The target is a fungal protein from the leotiomyceta that contains a prolyl 4-hydroxylase alpha subunit Fe(2+) 2OG dioxygenase domain. The site is a largely hydrophobic surface formed by several strands, with a few loop residues alongside.

The target sequence, which may be a single domain of the protein: MMEDLQVTRYLEGQQYTNHYDWAANPAARNQTTNRETTFFAVLDVECASCGTRFPKISVDWGVEDERWCNLVDCAAQTELTVRAVAGSAVFWRNLHSDGTGDARTLHAGLPAVGGKKIGLNIWTRRGV

The binder is a 118-residue nanobody that starts as: QVQLQESGGGLVQAGGSLRLSCAASGSISDILFAGWYRQAPGKEREFVAAIIFYVDDVYADSVKGRFTISRDNAKNTVYLQMNSLKPEDTAVYYCAVLAYDPGFRMYWGQGTQVTVSS

Backbone model:
């Protein structure tokens, strides 16, 4: 089941601090479903270092194909940082197979320094 | 398999208008967005406009008020009406479609050249 699409606009200097897309207690929000997957597409971007950071994911970019550095910040080895590239997207699963939230999906929208960013969030939902 | 074909590009004087078309062939279900990007020589591809299905139309600031995106569902076609064209609008224009068909799929056209002379 797909949630209504969301366009997000980050104006100069705006950010979205660390959060999860999944809910720890959907019932407290009067919800019978939870966000199973996130697809975040960058539609337009003017800012330079305004990507999406996952502080609980570490990657050794030194052993990966160097072309990854076009899409991720390869200097950020302790906190996966996906660059904001127009026409690109990032996809992740929010929930483990048993329906519990995956703590590794903690993420932030970094500050839009140097201009705006327009993103598109696409969430799929799973029954709780 | 979906294929996208752009048309309507060409040479136009500054202040003029063009209408681009993007025709989709093949079977597309659950289209999430359809839009236009452009790329000038020596520059990175940049966003122009998109229809976010059931939500909103989105425009780059540089084209707001001059360009209008629209769709004809019966013809599986997306249009970009470009008015008050400027030399800086010169680029190859690419159609893009994002669809969900038990997985996210992005489709790109081959591009159509738009040249705006001063």

Residues are numbered sequentially along each chain, not by an antibody scheme. All the structures and binding outcomes here are computed predictions, and none is a measurement.

In the starting model, CDR1 lies against the target's M2, L5, L43, L120 and I122. CDR2 meets target residues L5, V7, I118 and L120, while CDR3 covers M2, F39, F91 and I122. The framework joins in too: the binder's Y37 hydrogen bonds to the backbone of target L43, and the binder's D61 forms a salt bridge with target K116. Each variant is built on and compared with the reference, meaning the best design so far.

## Variant 1: L32Y and L98G

Pairing L32Y in CDR1 with L98G in CDR3 ranks worse than the starting design. Originally, the binder's L32 nestles against target M2, L5 and I122, and its L98 rests on target F39. The variant cannot be placed on the target with confidence, so its contacts are unknown. Tyrosine adds bulk and a hydroxyl, while glycine removes a side chain altogether. Either could spoil a hydrophobic fit, and neither is kept.

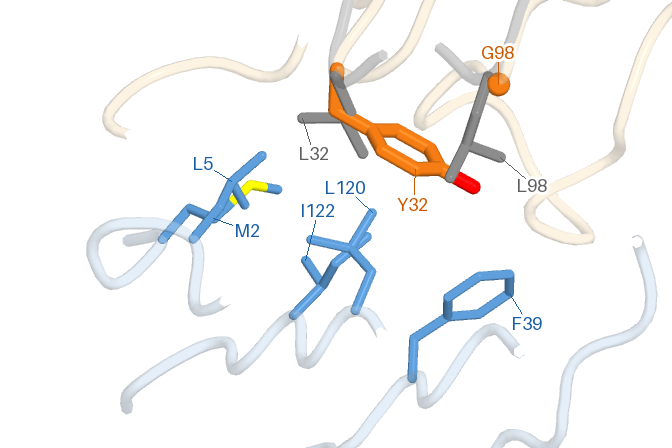
L32Y and L98G, with the variant laid onto the earlier pose, showing old side chains in gray, new ones in orange and target M2, L5, F39, L120 and I122 in blue. Only one of the repeated predictions is pictured each time, with dashes for its possible hydrogen bonds; the text counts only contacts that most of the models share.

## Variant 2: V55K and V58L

Two CDR2 substitutions, V55K and V58L, outperform the reference in silico by a wide margin. Where the binder's V55 simply leans on target L5, K55 hydrogen bonds to that residue's backbone. The binder's L58 keeps the contact that valine makes with target I118, while its I52 eases away from target L5 and L120.

The new hydrogen bond is a plausible source of the gain, though the longer leucine may also fit better, and the two effects cannot be separated. Both substitutions are carried forward.

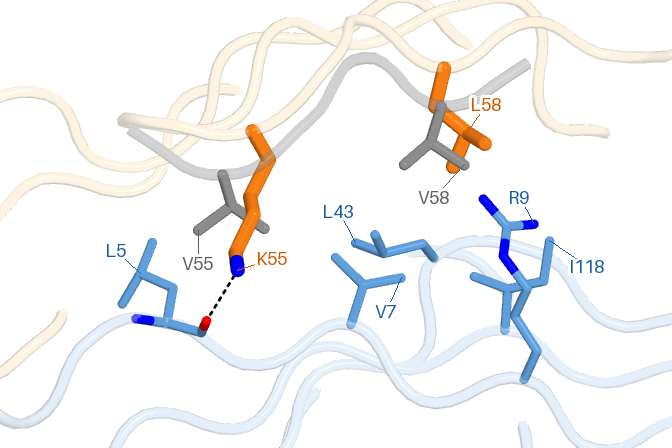
V55K and V58L beside target L5, V7, R9, L43 and I118.

## Variant 3: Y54G

Y54G, also in CDR2, is predicted to be beneficial. Neither tyrosine nor glycine makes a lasting contact with the target here, but the neighboring binder residue K55 now lies against target V7. Glycine allows backbone shapes that other residues resist, so it may help the loop bring the lysine's hydrocarbon stem onto the surface. Y54G joins the reference.

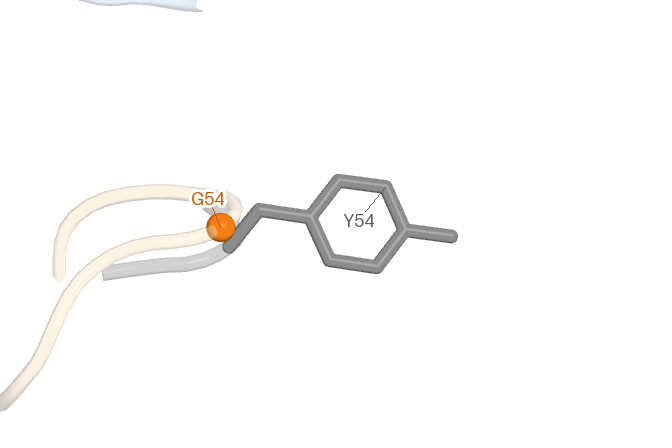
Y54G, with no target residue near enough to draw.

## Variant 4: F53A

The CDR2 substitution F53A ranks about the same as the reference. Phenylalanine only grazes target L5, and alanine does likewise, which suggests that the ring adds little to the interface. The reference keeps F53.

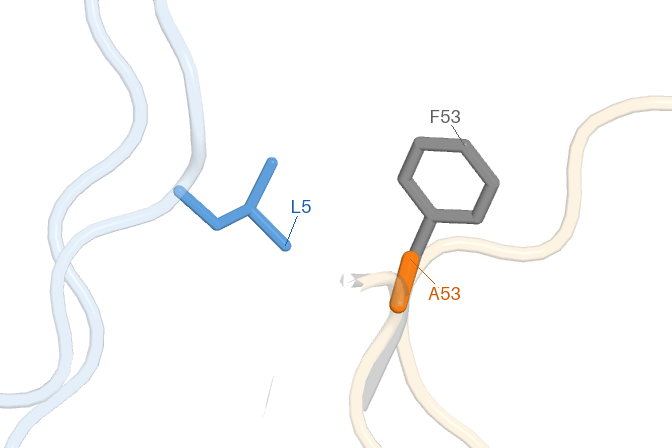
F53A next to target L5.

## Variant 5: D57T

With D57T in CDR2, the design underperforms in silico. Neither side chain engages the target consistently, yet the contacts around it shift. The binder's I52 and K55 both lose target V7, and its L58 loses target I118, although I52 picks up target L5. Aspartate may help hold the loop in a useful shape, and it stays.

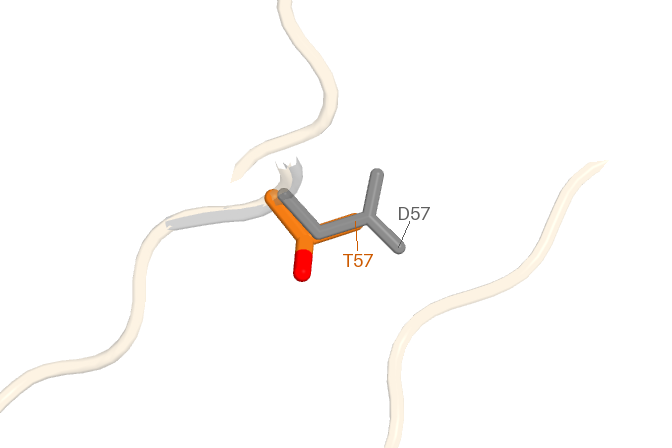
D57T, with no target residue within drawing range.

## Variant 6: D30N and A99R

Combining D30N in CDR1 with A99R in CDR3 ranks better. Neither position has a stable target contact before or after. Elsewhere, the binder's L58 gains target L43 and its Y100 gains target T124, while its D61 comes close to the like-charged target E46.

The pair removes a negative charge and adds a positive one, so altered electrostatics or a small adjustment of the loops could be responsible. The contacts do not settle which substitution matters, and both enter the reference.

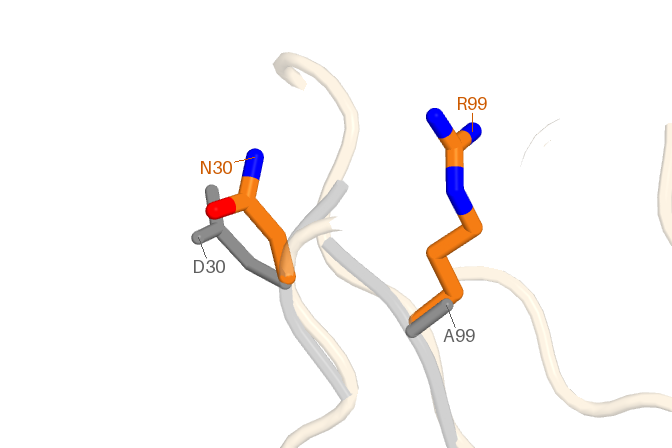
D30N and A99R, with no target residue close enough to appear.

## Variant 7: L98F

L98F in CDR3 is predicted to be strongly deleterious. Leucine sits against target F39, and phenylalanine keeps that contact while also reaching target I122. The contacts alone do not explain the drop. One possibility is that the larger, rigid ring crowds a patch already occupied by the binder's F104, so that touching more of the target means a poorer fit. L98 is retained.

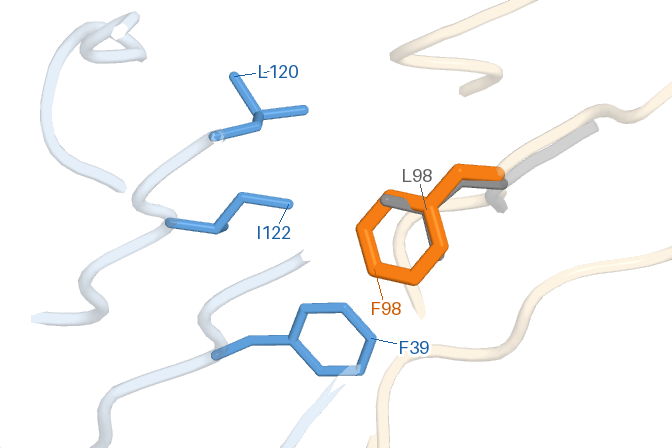
L98F among target F39, L120 and I122.

## Variant 8: M106F

Further along CDR3, M106F ranks worse. Methionine just brushes target G87, whereas phenylalanine settles onto target F39 and A41. At the same time, the binder's L32 loses target I122 and its Y100 loses target T124. The ring seems to win its place by displacing other parts of the interface, and the substitution is dropped.

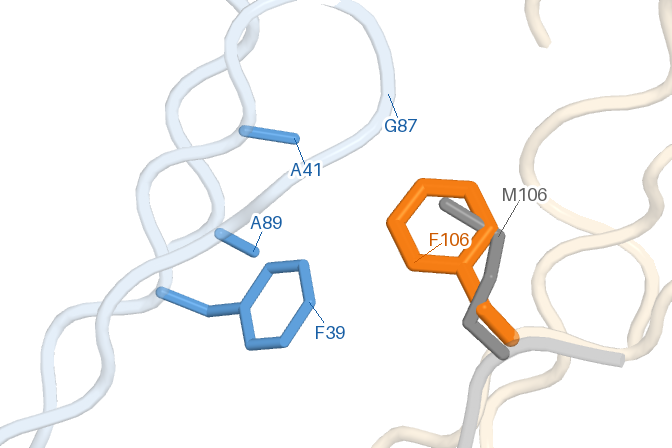
M106F with target F39, A41, G87 and A89.

## Variant 9: I52T and F104L

I52T in CDR2 together with F104L in CDR3 underperforms badly in silico. In the reference, the binder's I52 lightly touches target L5, V7, L43 and L120, while its F104 is surrounded by target M2, F39, F91, I122 and T124. No reliable binding arrangement emerges for the variant. Both substitutions reduce the hydrophobic surface facing a greasy site, so either could contribute. The reference stands.

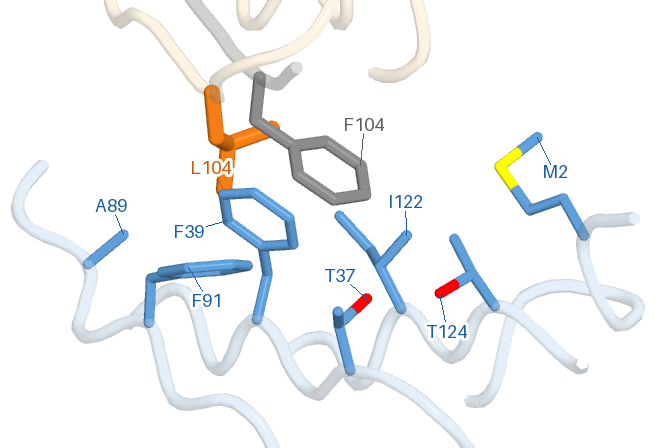
F104L amid target residues including M2, F39, F91, I122 and T124.

## Variant 10: I52R and F53P

The adjacent CDR2 substitutions I52R and F53P rank far worse. The original residues make only glancing contacts, I52 with target L5, V7, L43 and L120, and F53 with target L5. The variant's placement is too uncertain to read new ones. Arginine brings a long, charged side chain to a nonpolar patch, and proline restricts the backbone in a way that the tolerated alanine does not. Either might disrupt the loop's fit, and neither is adopted.

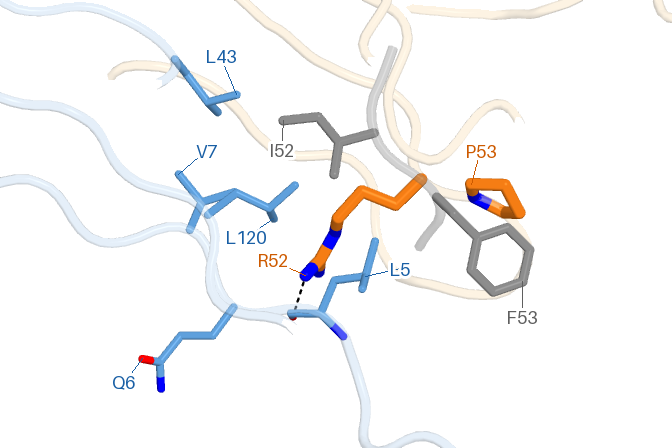
I52R and F53P near target L5, Q6, V7, L43 and L120.

## Variant 11: F104S

On its own, F104S in CDR3 is predicted to be deleterious. Phenylalanine spans target M2, F39, F91, I122 and T124, but serine holds on to F39 alone. A small polar side chain probably leaves this aromatic and aliphatic cluster poorly covered. F104 remains in the reference.

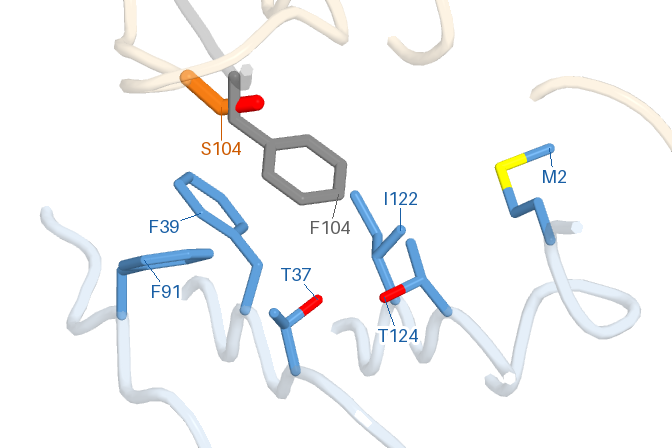
F104S facing target M2, T37, F39, F91, I122 and T124.

## Variant 12: L32F and F33M

Changing CDR1 with L32F and F33M gives a design that ranks far worse. Binder position 32 keeps target M2 but trades I122 for L5. At binder position 33, firm contact with target L43 and L120 fades to a light touch.

The effects reach CDR3, where the binder's Y100 loses target M2 and T124 and its F104 loses target F91. This suggests that the shape of CDR1 helps seat the neighboring loop, though the blame cannot be assigned to one substitution. Both are discarded.

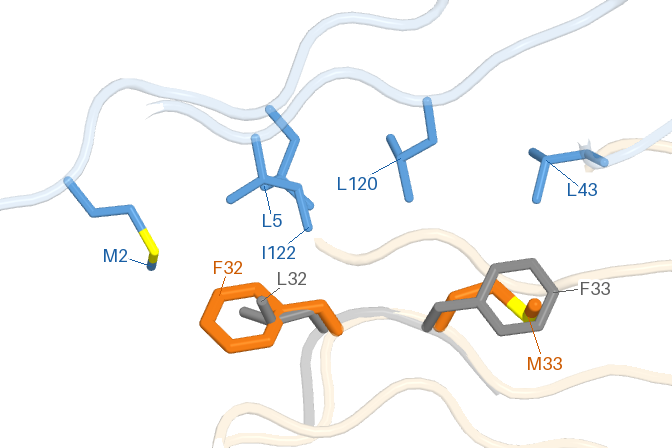
L32F and F33M against target M2, L5, L43, L120 and I122.

## Variant 13: K55H and L98F

K55H in CDR2 plus L98F in CDR3 greatly underperforms the reference in silico. Histidine stays on target V7 but loses the contact with target L5, including the backbone hydrogen bond. The binder's F98 again meets target F39 and I122. Meanwhile, its L58 loses target L43 and I118, and its F104 loses target M2. Because L98F already ranks far worse alone, the cost of histidine is unclear. The reference is unchanged.

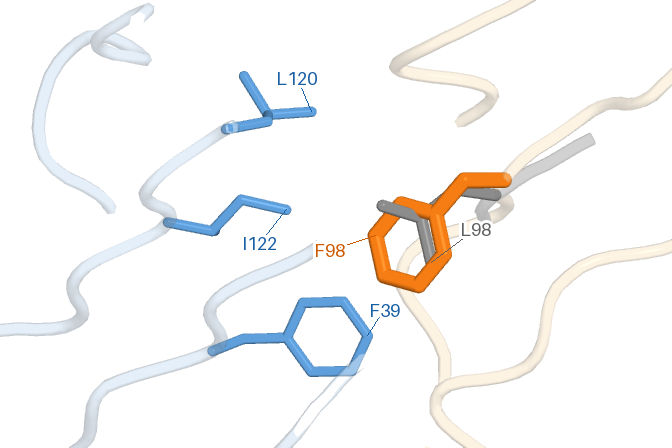
L98F in this variant, with target F39, L120 and I122.

## Variant 14: L32F and F104Q

Together, L32F in CDR1 and F104Q in CDR3 are predicted to be highly deleterious. The binder's F32 again swaps target I122 for L5, and its Q104 merely skims target F39 in place of the ring's broad contact. The binder's Y100 gains a hydrogen bond to target T37 but loses target M2. Its M106 gains target G87, and its L58 loses target L43.

The new contacts apparently cannot make up for the lost hydrophobic ones. That agrees with F104S, although L32F may share responsibility, and neither substitution is kept.

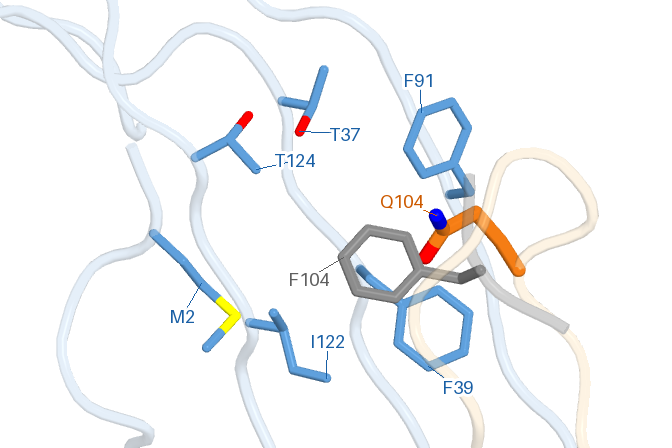
F104Q alongside target M2, T37, F39, F91, I122 and T124.

## Variant 15: F33M and K55I

F33M in CDR1 with K55I in CDR2 ranks far worse. Methionine loses target L120 and only just reaches target L43. Isoleucine lies along target L5, Q6 and V7, but the hydrogen bond to the L5 backbone is gone. The binder's L32 also loses target I122, its L58 loses target L43, and its R45 no longer hydrogen bonds to the backbone of target A86. The missing ring and the missing hydrogen bonds are all plausible causes, and the pair is not carried forward.

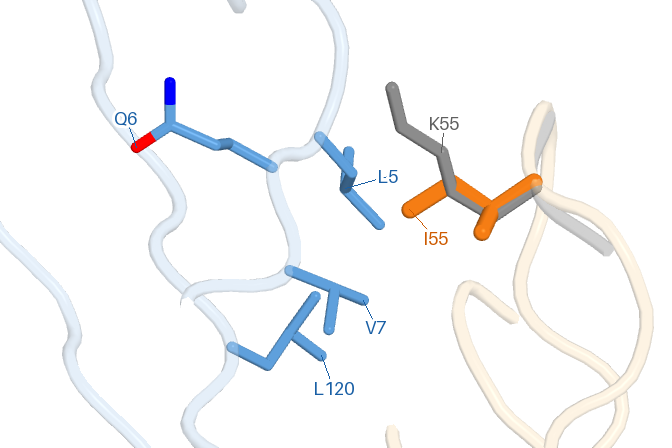
K55I beside target L5, Q6, V7 and L120.

## The final design

The overall best is variant 6, which carries D30N, Y54G, V55K, V58L and A99R. It ranks far better than the starting design, and its interface is predicted with confidence.

Its sequence is: QVQLQESGGGLVQAGGSLRLSCAASGSISNILFAGWYRQAPGKEREFVAAIIFGKDDLYADSVKGRFTISRDNAKNTVYLQMNSLKPEDTAVYYCAVLRYDPGFRMYWGQGTQVTVSS

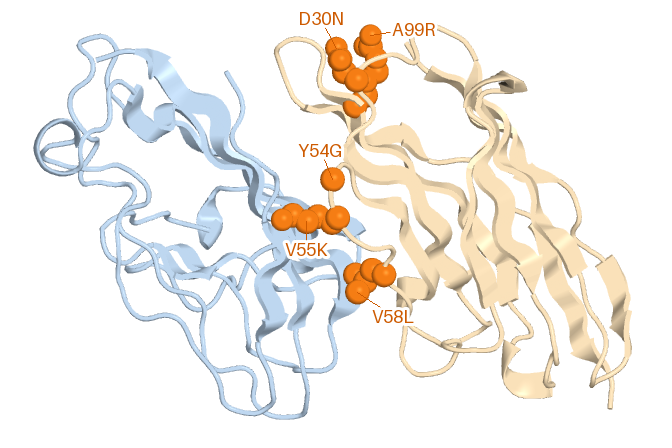
The whole final complex, with the target in pale blue, the binder in pale orange and the side chains that differ from the start as orange spheres.

## What this target wants from a binder

The predictions favor hydrophobic side chains of the appropriate size. Phenylalanine at binder position 104 covers the target cluster around F39, F91 and I122, and leucine suits position 98 much better than phenylalanine does. The binder's L32, F33 and Y100 extend this surface over target M2, L43, L120, I122 and T124, although the evidence for L32 and F33 comes from paired substitutions and Y100 is never varied.

In CDR2, the favored combination is a lysine at 55 that hydrogen bonds to the target's L5 backbone and a leucine at 58 against target L43 and I118. Binder positions without direct contacts count too, with a predicted preference for G54, D57 and the N30 and R99 pair. The binder's framework residues Y37, R45, F47, D61 and W108 add hydrogen bonds to the target backbone, nonpolar contact and a salt bridge, but their importance is untested.

The predictions argue against a small polar residue at binder position 104, against phenylalanine at 98 or 106 and, more tentatively, against a polar or charged residue at 52. Extra contacts from a larger side chain are no guarantee of a better rank, so a substitution is best judged by how the whole modelled interface responds.